# Substitutions in a minibinder against a blue light sensor protein

The target is a blue light sensor protein from Sphingopyxis bauzanensis.

Target sequence: MEPSTLMTTFYVSQSQIPPADADSAVHDIVAKSISRNRVSQITGALMFTGEHFVQVLEGKAAEVDTVMASILADPRHDHIVVMAREKISERLFSDWDLAYSGPSRFVIRNLARLRRASSVADRRQETRWLRDLLLEFVRHNGSE

Starting binder: DKKFIIEIIKNLIIKLVKAITYIERVFDKGIKAFEKKGDKNAKYIKRKYKEIFEKLEDILEKLYEIFFKLMREEEDE

Here is the predicted structure of the unmutated complex.
Amino acid sequence: MEPSTLMTTFYVSQSQIPPADADSAVHDIVAKSISRNRVSQITGALMFTGEHFVQVLEGKAAEVDTVMASILADPRHDHIVVMAREKISERLFSDWDLAYSGPSRFVIRNLARLRRASSVADRRQETRWLRDLLLEFVRHNGSE
Amino acid sequence: DKKFIIEIIKNLIIKLVKAITYIERVFDKGIKAFEKKGDKNAKYIKRKYKEIFEKLEDILEKLYEIFFKLMREEEDE
């Protein structure tokens, strides 16, 4: 099979999941996403802040775009902002995993600051920042 | 070198955000447990926690301001 272009996409969205249902709903999303993304060879990370979803996906362009179409149609969130869709030369994530779920006032504040960027250069910098943030959280997601 | 310093500051902020966020989760769980038991110390602990985290937010804001100032100066070179 011939190699294809690796793509990454990043989004932030607002959760529409009632707080009382959040833990079970996030668990269900993660379980279904792990299965789907492994089959499609998609790597990345998901973060849930109690109010927002943040996700990075890496994989073949067709597979990433198919998953993104499903994500965009998912009624469990809205106000979806795709921060970037770019070619990449190599994966930064070894698998797809839940990076974090819980209270996150500092993460929310950080994300709000990053999302105010308006230029193409600023968006590339913020995409790199967001990628590095998610990568850092994945490194310790099993530690408590 | 300015690029090196910017990278160090970025990594510091990212690690600090992660550490504080995990500490916040631990305190949130602990405070909820005290409130469930009706422990009167829960109110005092909650106030001290709020004071500590407000100071940490101020530190993060200053670090963020330094980071973005340096980033804008780099772009202007």

Every structure and binding change described here is a computational prediction, not an experimental observation.

## Step 1: L56R

Our model estimates that L56R boosts binding. The binder's Leu56, on helix 2, only grazes target Phe106, and arginine makes no lasting contact. The benefit may be indirect: binder Thr21 gains a backbone hydrogen bond to target Tyr100, and binder Glu75 a salt bridge to target Arg128. This variant becomes the parent, the best design so far, on which the next step builds.

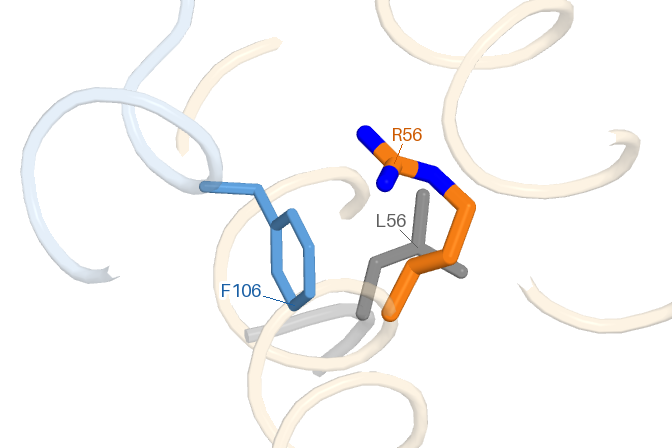
L56R near target Phe106, with the old side chain gray, the new one orange and the target blue. Throughout, dashed lines are the polar contacts of just the one model drawn; only those that persist from model to model count as bonds in the text.

## Step 2: K18R

If you make K18R, predicted binding stays put. On binder helix 1, arginine keeps lysine's salt bridge to target Glu136 and adds contacts with His140 and Glu144, but loses the hydrogen bond to Glu136's backbone. These changes may cancel, and the parent stays.

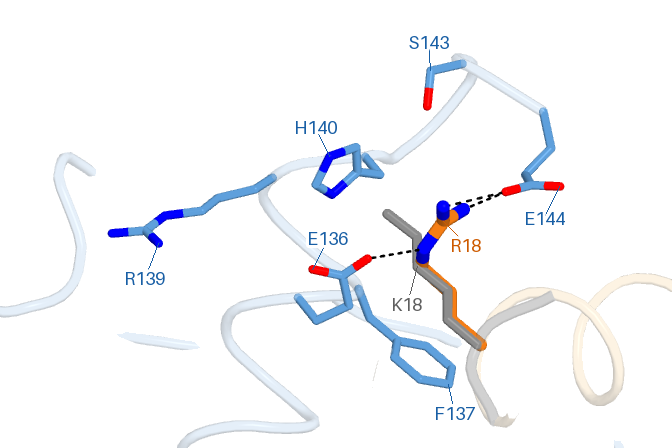
K18R beside target Glu136, Phe137, His140 and Glu144.

## Step 3: K10L, F68Y and E75D

Judged against the parent, this variant's predicted hold is far looser. In the parent, Lys10 and Glu75 pair with target Asp132 and Arg128, while Phe68 rests against target Gln125, Glu126 and Trp129. The variant cannot be placed reliably, and no single substitution can be blamed.

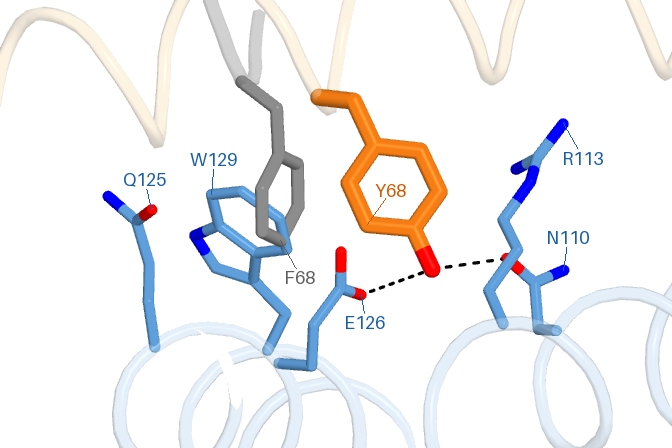
F68Y near target Gln125, Glu126 and Trp129.

## Step 4: K18E, R25M and F68Y

The model estimates that these substitutions greatly diminish binding. No dependable complex emerges. Glutamate at 18 would face target Glu136 with a like charge, and methionine cannot replace binder Arg25's hydrogen bond to the target's Ser101 backbone, though neither effect is isolated.

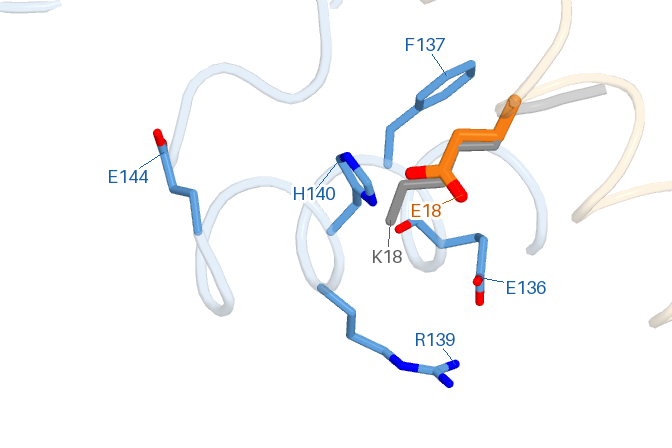
K18E beside target Glu136, Phe137 and His140.

## Step 5: T21I, E54Y and F68H

Make these three substitutions and predicted binding drops sharply. The parent's Thr21 sits against target Tyr100, Ser104 and Phe137, whereas its Glu54 only brushes target Arg105. Isoleucine may crowd the former site, but the variant's placement is too uncertain to tell.

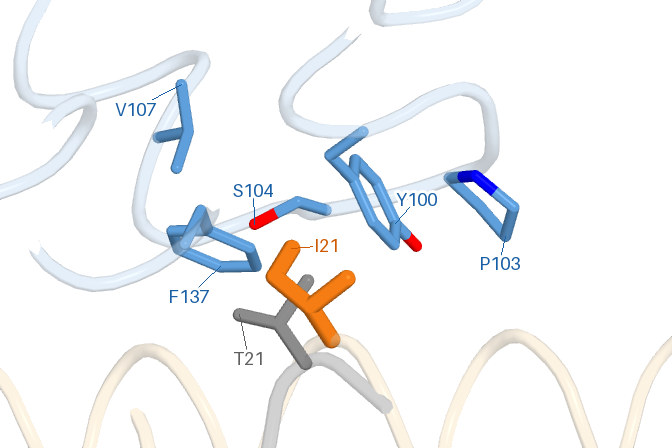
T21I, overlaid on the parent's pose, near target Tyr100, Ser104 and Phe137.

## Step 6: T21A

Against the parent, T21A has a firmer predicted hold. Alanine gives up threonine's hydrogen bond to target Ser104 but keeps the backbone bond to Tyr100 and the packing against Tyr100 and Phe137. A small side chain may let the helix settle more comfortably against these rings. T21A is carried forward.

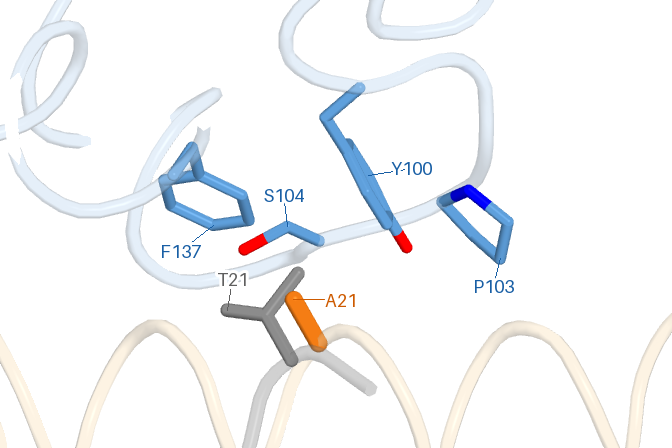
T21A among target Tyr100, Ser104 and Phe137.

## Step 7: I14L, K18R and E57A

Our model estimates that this combination diminishes binding. Alanine at 57 touches target Phe106 and Arg109 but forfeits glutamate's salt bridge to Arg109. The binder shifts: position 14 leaves target Leu133, its Lys10 and Ile13 leave target Trp129, and the salt bridge to target Asp132 breaks. The parent stays.

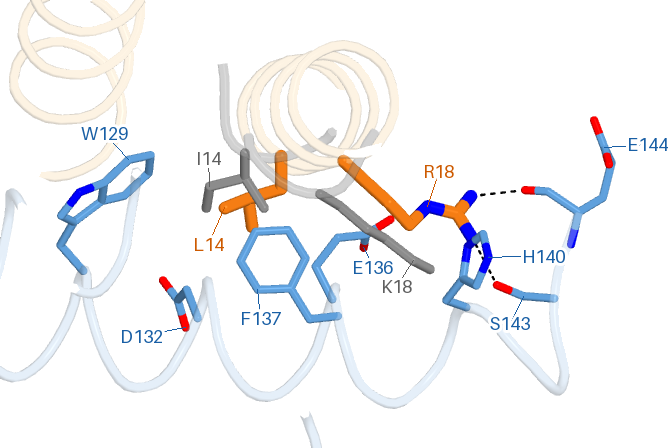
I14L and K18R near target Trp129, Glu136 and His140.

## Step 8: I14L, K18R and E57S

If you make these substitutions, predicted binding goes up. Binder Ser57 hydrogen-bonds to the backbone of target Phe106, binder Leu14 keeps isoleucine's contacts, and binder Glu54 gains salt bridges to target Arg105 and Arg109. Only serine's hydroxyl separates this variant from the previous one, suggesting that its bond helps seat helix 2. All three substitutions are carried forward.

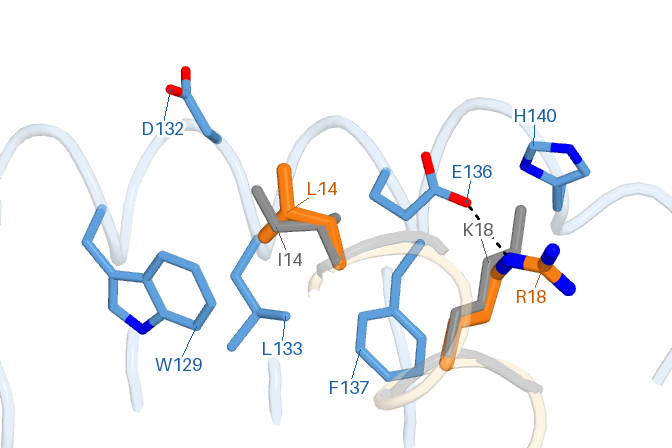
I14L and K18R along target Trp129, Leu133, Glu136 and His140.

## Step 9: D28S and F68L

This variant's computed hold is neither firmer nor looser than the parent's. The smaller side chains largely withdraw, position 28 from target Pro103 and position 68 from target Gln125 and Glu126. Those contacts appear dispensable, and the parent is retained.

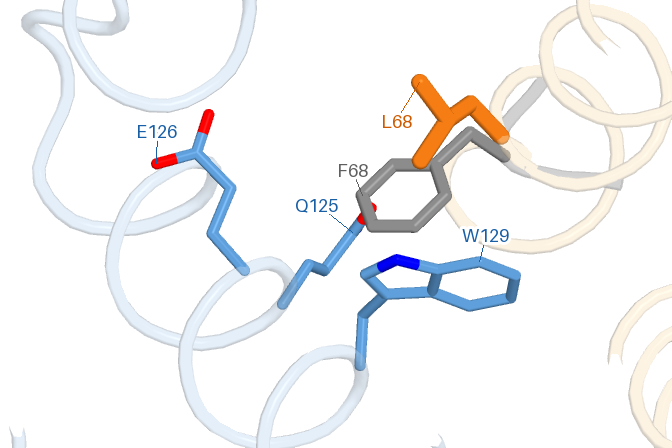
F68L near target Gln125, Glu126 and Trp129.

## Step 10: K50N

The model estimates that K50N greatly weakens binding. Lysine lies against target Arg105, and asparagine hydrogen-bonds to it instead. Over on helix 1, binder Ala21 and Tyr22 lose target Tyr100. New contacts around target Arg105 and Phe106 apparently cannot repay that loss.

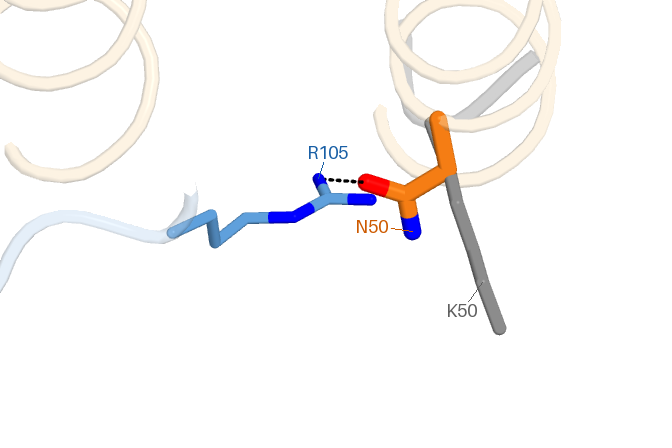
K50N beside target Arg105, with the parent overlaid on the new pose.

## Step 11: E24L, D58E and F68H

With these substitutions, expected binding falls steeply. In the parent, Glu24 hydrogen-bonds to the backbone of target Arg105, and Asp58 pairs with target Arg109. Leucine cannot make the former bond, but without a trustworthy structure the cause remains open.

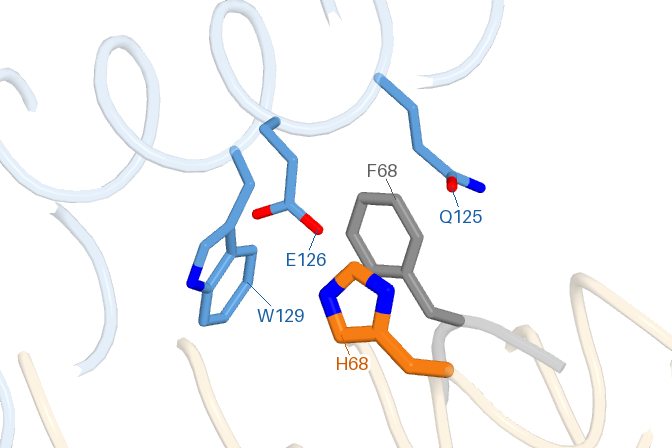
F68H near target Gln125, Glu126 and Trp129.

## Step 12: L60V

Judged against the parent, L60V has a far looser predicted hold. Both side chains touch target Phe106, but binder Glu54 and Ser57 stop packing against target Arg105. Valine is shorter and less suited to helices, which may disturb helix 2; the contacts alone hardly explain so large a loss.

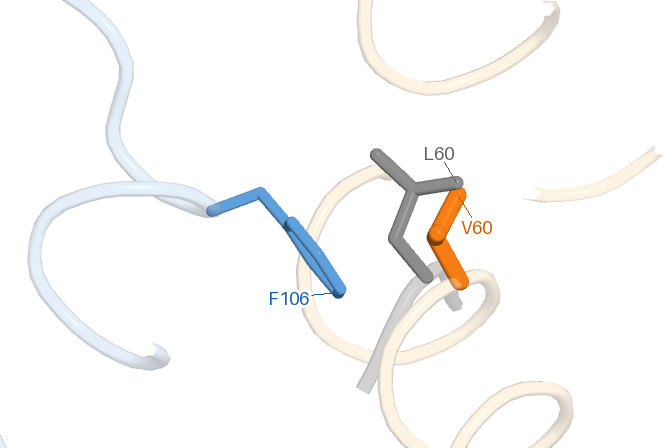
L60V against target Phe106.

## Step 13: E24Y

Our model estimates that E24Y severely diminishes binding. Glutamate fits against target Pro103 and Ser104 while bonding to Arg105's backbone; with tyrosine, no reliable arrangement is found. Together with step 11, this suggests that the site needs glutamate's hydrogen-bonding carboxylate more than hydrophobic bulk.

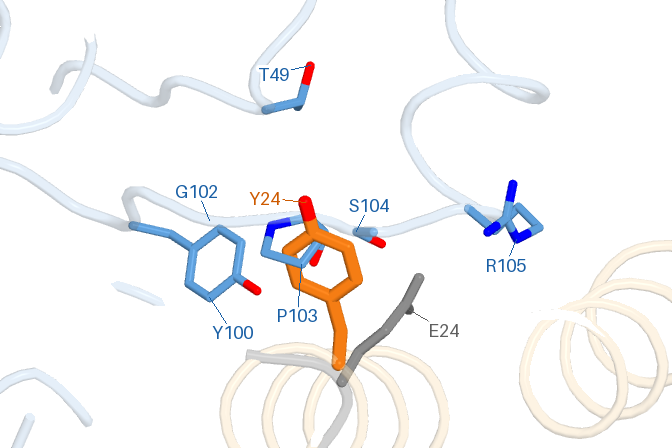
E24Y, overlaid on the parent's pose, near target Pro103, Ser104 and Arg105.

## Step 14: F67Y

If you make F67Y, predicted binding holds level. Tyrosine meets target Trp129 more fully than phenylalanine does, and binder Tyr22 gains a hydrogen bond to target Asn141. However, binder Glu61 loses its salt bridge to target Arg109, perhaps offsetting the gains. The parent stays.

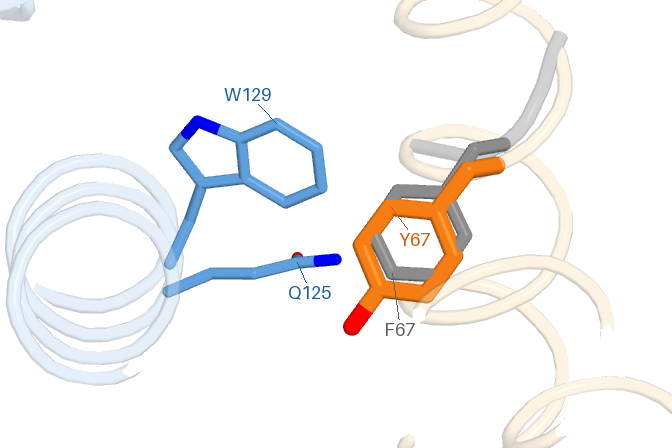
F67Y beside target Gln125 and Trp129.

## Step 15: R25H

Compared with the parent, R25H has a much looser modelled hold. Arginine lies along target Tyr100 and Pro103 and hydrogen-bonds to the Ser101 backbone. Histidine only skims this loop, probably because it lacks the reach.

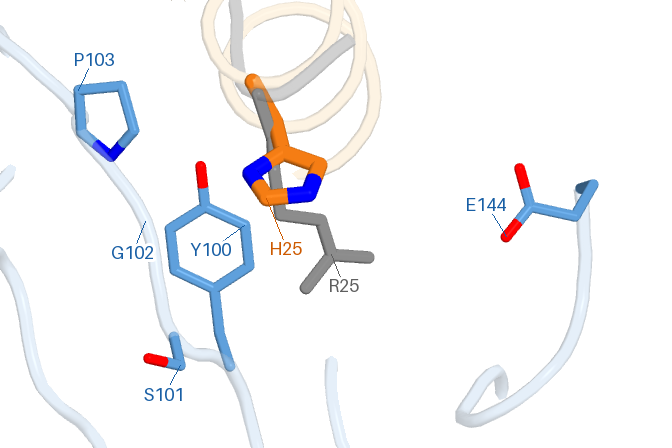
R25H near target Tyr100, Ser101 and Pro103.

## Step 16: K10E, Y22F and R72K

The model estimates that this trio sharply reduces binding. It yields no credible complex, so explanations are tentative. K10E puts a negative charge opposite target Asp132, Y22F removes the hydroxyl that bonds to target His140's backbone, and R72K shortens the partner of target Asp122.

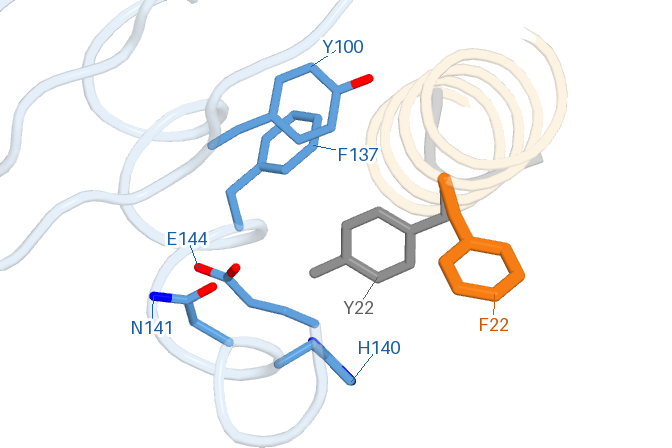
Y22F, overlaid on the parent's pose, near target Tyr100, Phe137 and His140.

## Step 17: Y64K and F68L

Make Y64K with F68L and predicted binding plunges. The parent's Tyr64 lies against target Phe106 and Trp129 and hydrogen-bonds to Glu126; the variant's position is unresolved. Since F68L is tolerated in step 9, losing the tyrosine is the likelier cause.

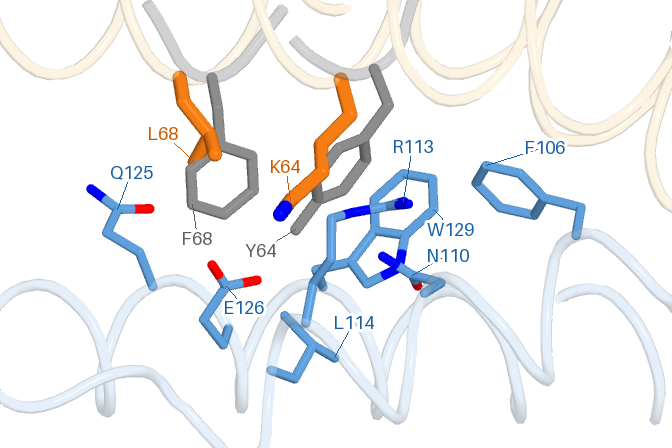
Y64K and F68L, overlaid on the parent's pose, near target Phe106, Glu126 and Trp129.

## Step 18: F68L

With F68L alone, the predicted hold is about as firm as the parent's. Leucine retreats from target Gln125 and Glu126, and binder Arg72 loses its salt bridge to target Asp122, at little apparent cost. This points to Y64K as the damaging substitution in step 17. The parent keeps Phe68.

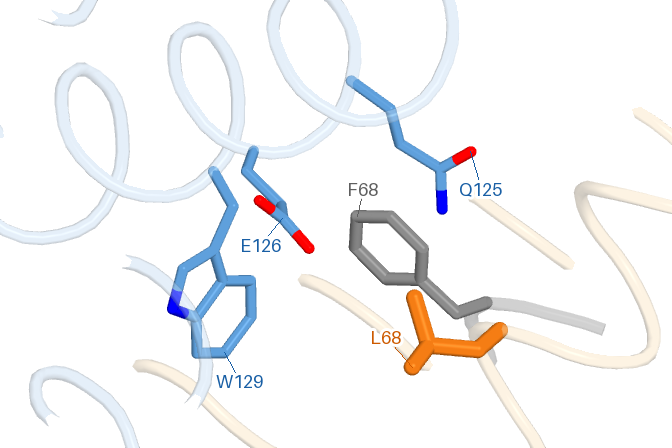
F68L beside target Gln125, Glu126 and Trp129.

## Step 19: E61D and E65D

Our model estimates that this pair boosts binding. In the parent, Glu61 serves both target Arg109 and Arg113, while Glu65 has no stable partner. Now binder Asp61 pairs with Arg109 and binder Asp65 with Arg113. Giving each arginine its own carboxylate may explain the gain, though neither substitution is tested alone. Both are kept.

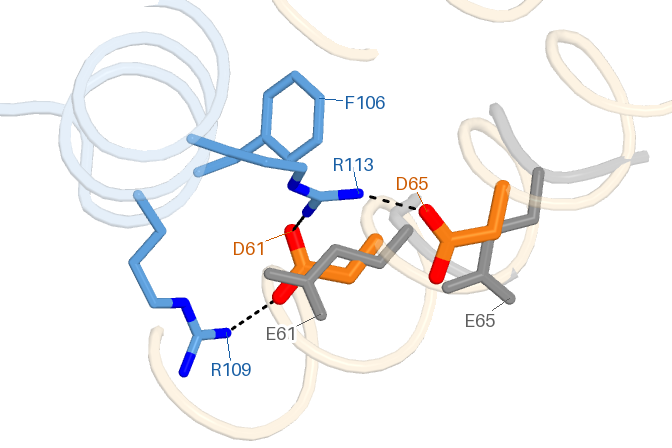
E61D and E65D near target Phe106, Arg109 and Arg113.

## The final design

The best design carries I14L, K18R, T21A, L56R, E57S, E61D and E65D, and is predicted to bind far better than the starting binder.

Final sequence: DKKFIIEIIKNLILKLVRAIAYIERVFDKGIKAFEKKGDKNAKYIKRKYKEIFEKRSDILDKLYDIFFKLMREEEDE

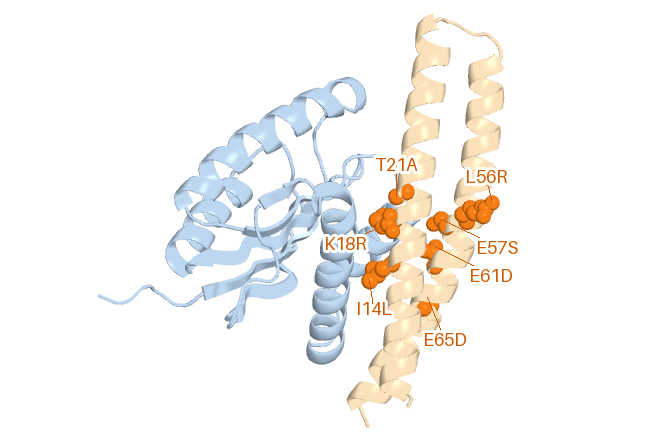
The final complex, with the target pale blue, the binder pale orange and the substituted side chains as orange spheres.

## What this target wants from a binder

On binder helix 1, the predictions favor a small residue at 21 against target Tyr100 and Phe137, with binder Tyr22 alongside it. Binder Glu24 and Arg25 supply hydrogen bonds to the target backbone at Arg105 and Ser101. The favored designs also keep a hydrophobic residue at 14 and positive charges at 10 and 18, facing target Asp132 and Glu136.

On binder helix 2, they favor Ser57, Leu60 and Tyr64 around target Phe106, with acidic residues at 54, 58, 61 and 65 facing target Arg105, Arg109 and Arg113. Binder Lys50 and Arg56 are also preferred, perhaps for indirect reasons.

Position 67 tolerates tyrosine and 68 leucine, whereas tyrosine or histidine at 68 appears only in combinations predicted to bind far worse. The predictions argue against shortening positions 25 or 60, putting a ring at 24 or lysine at 64 and, less certainly, reversing the charges at 10 and 18.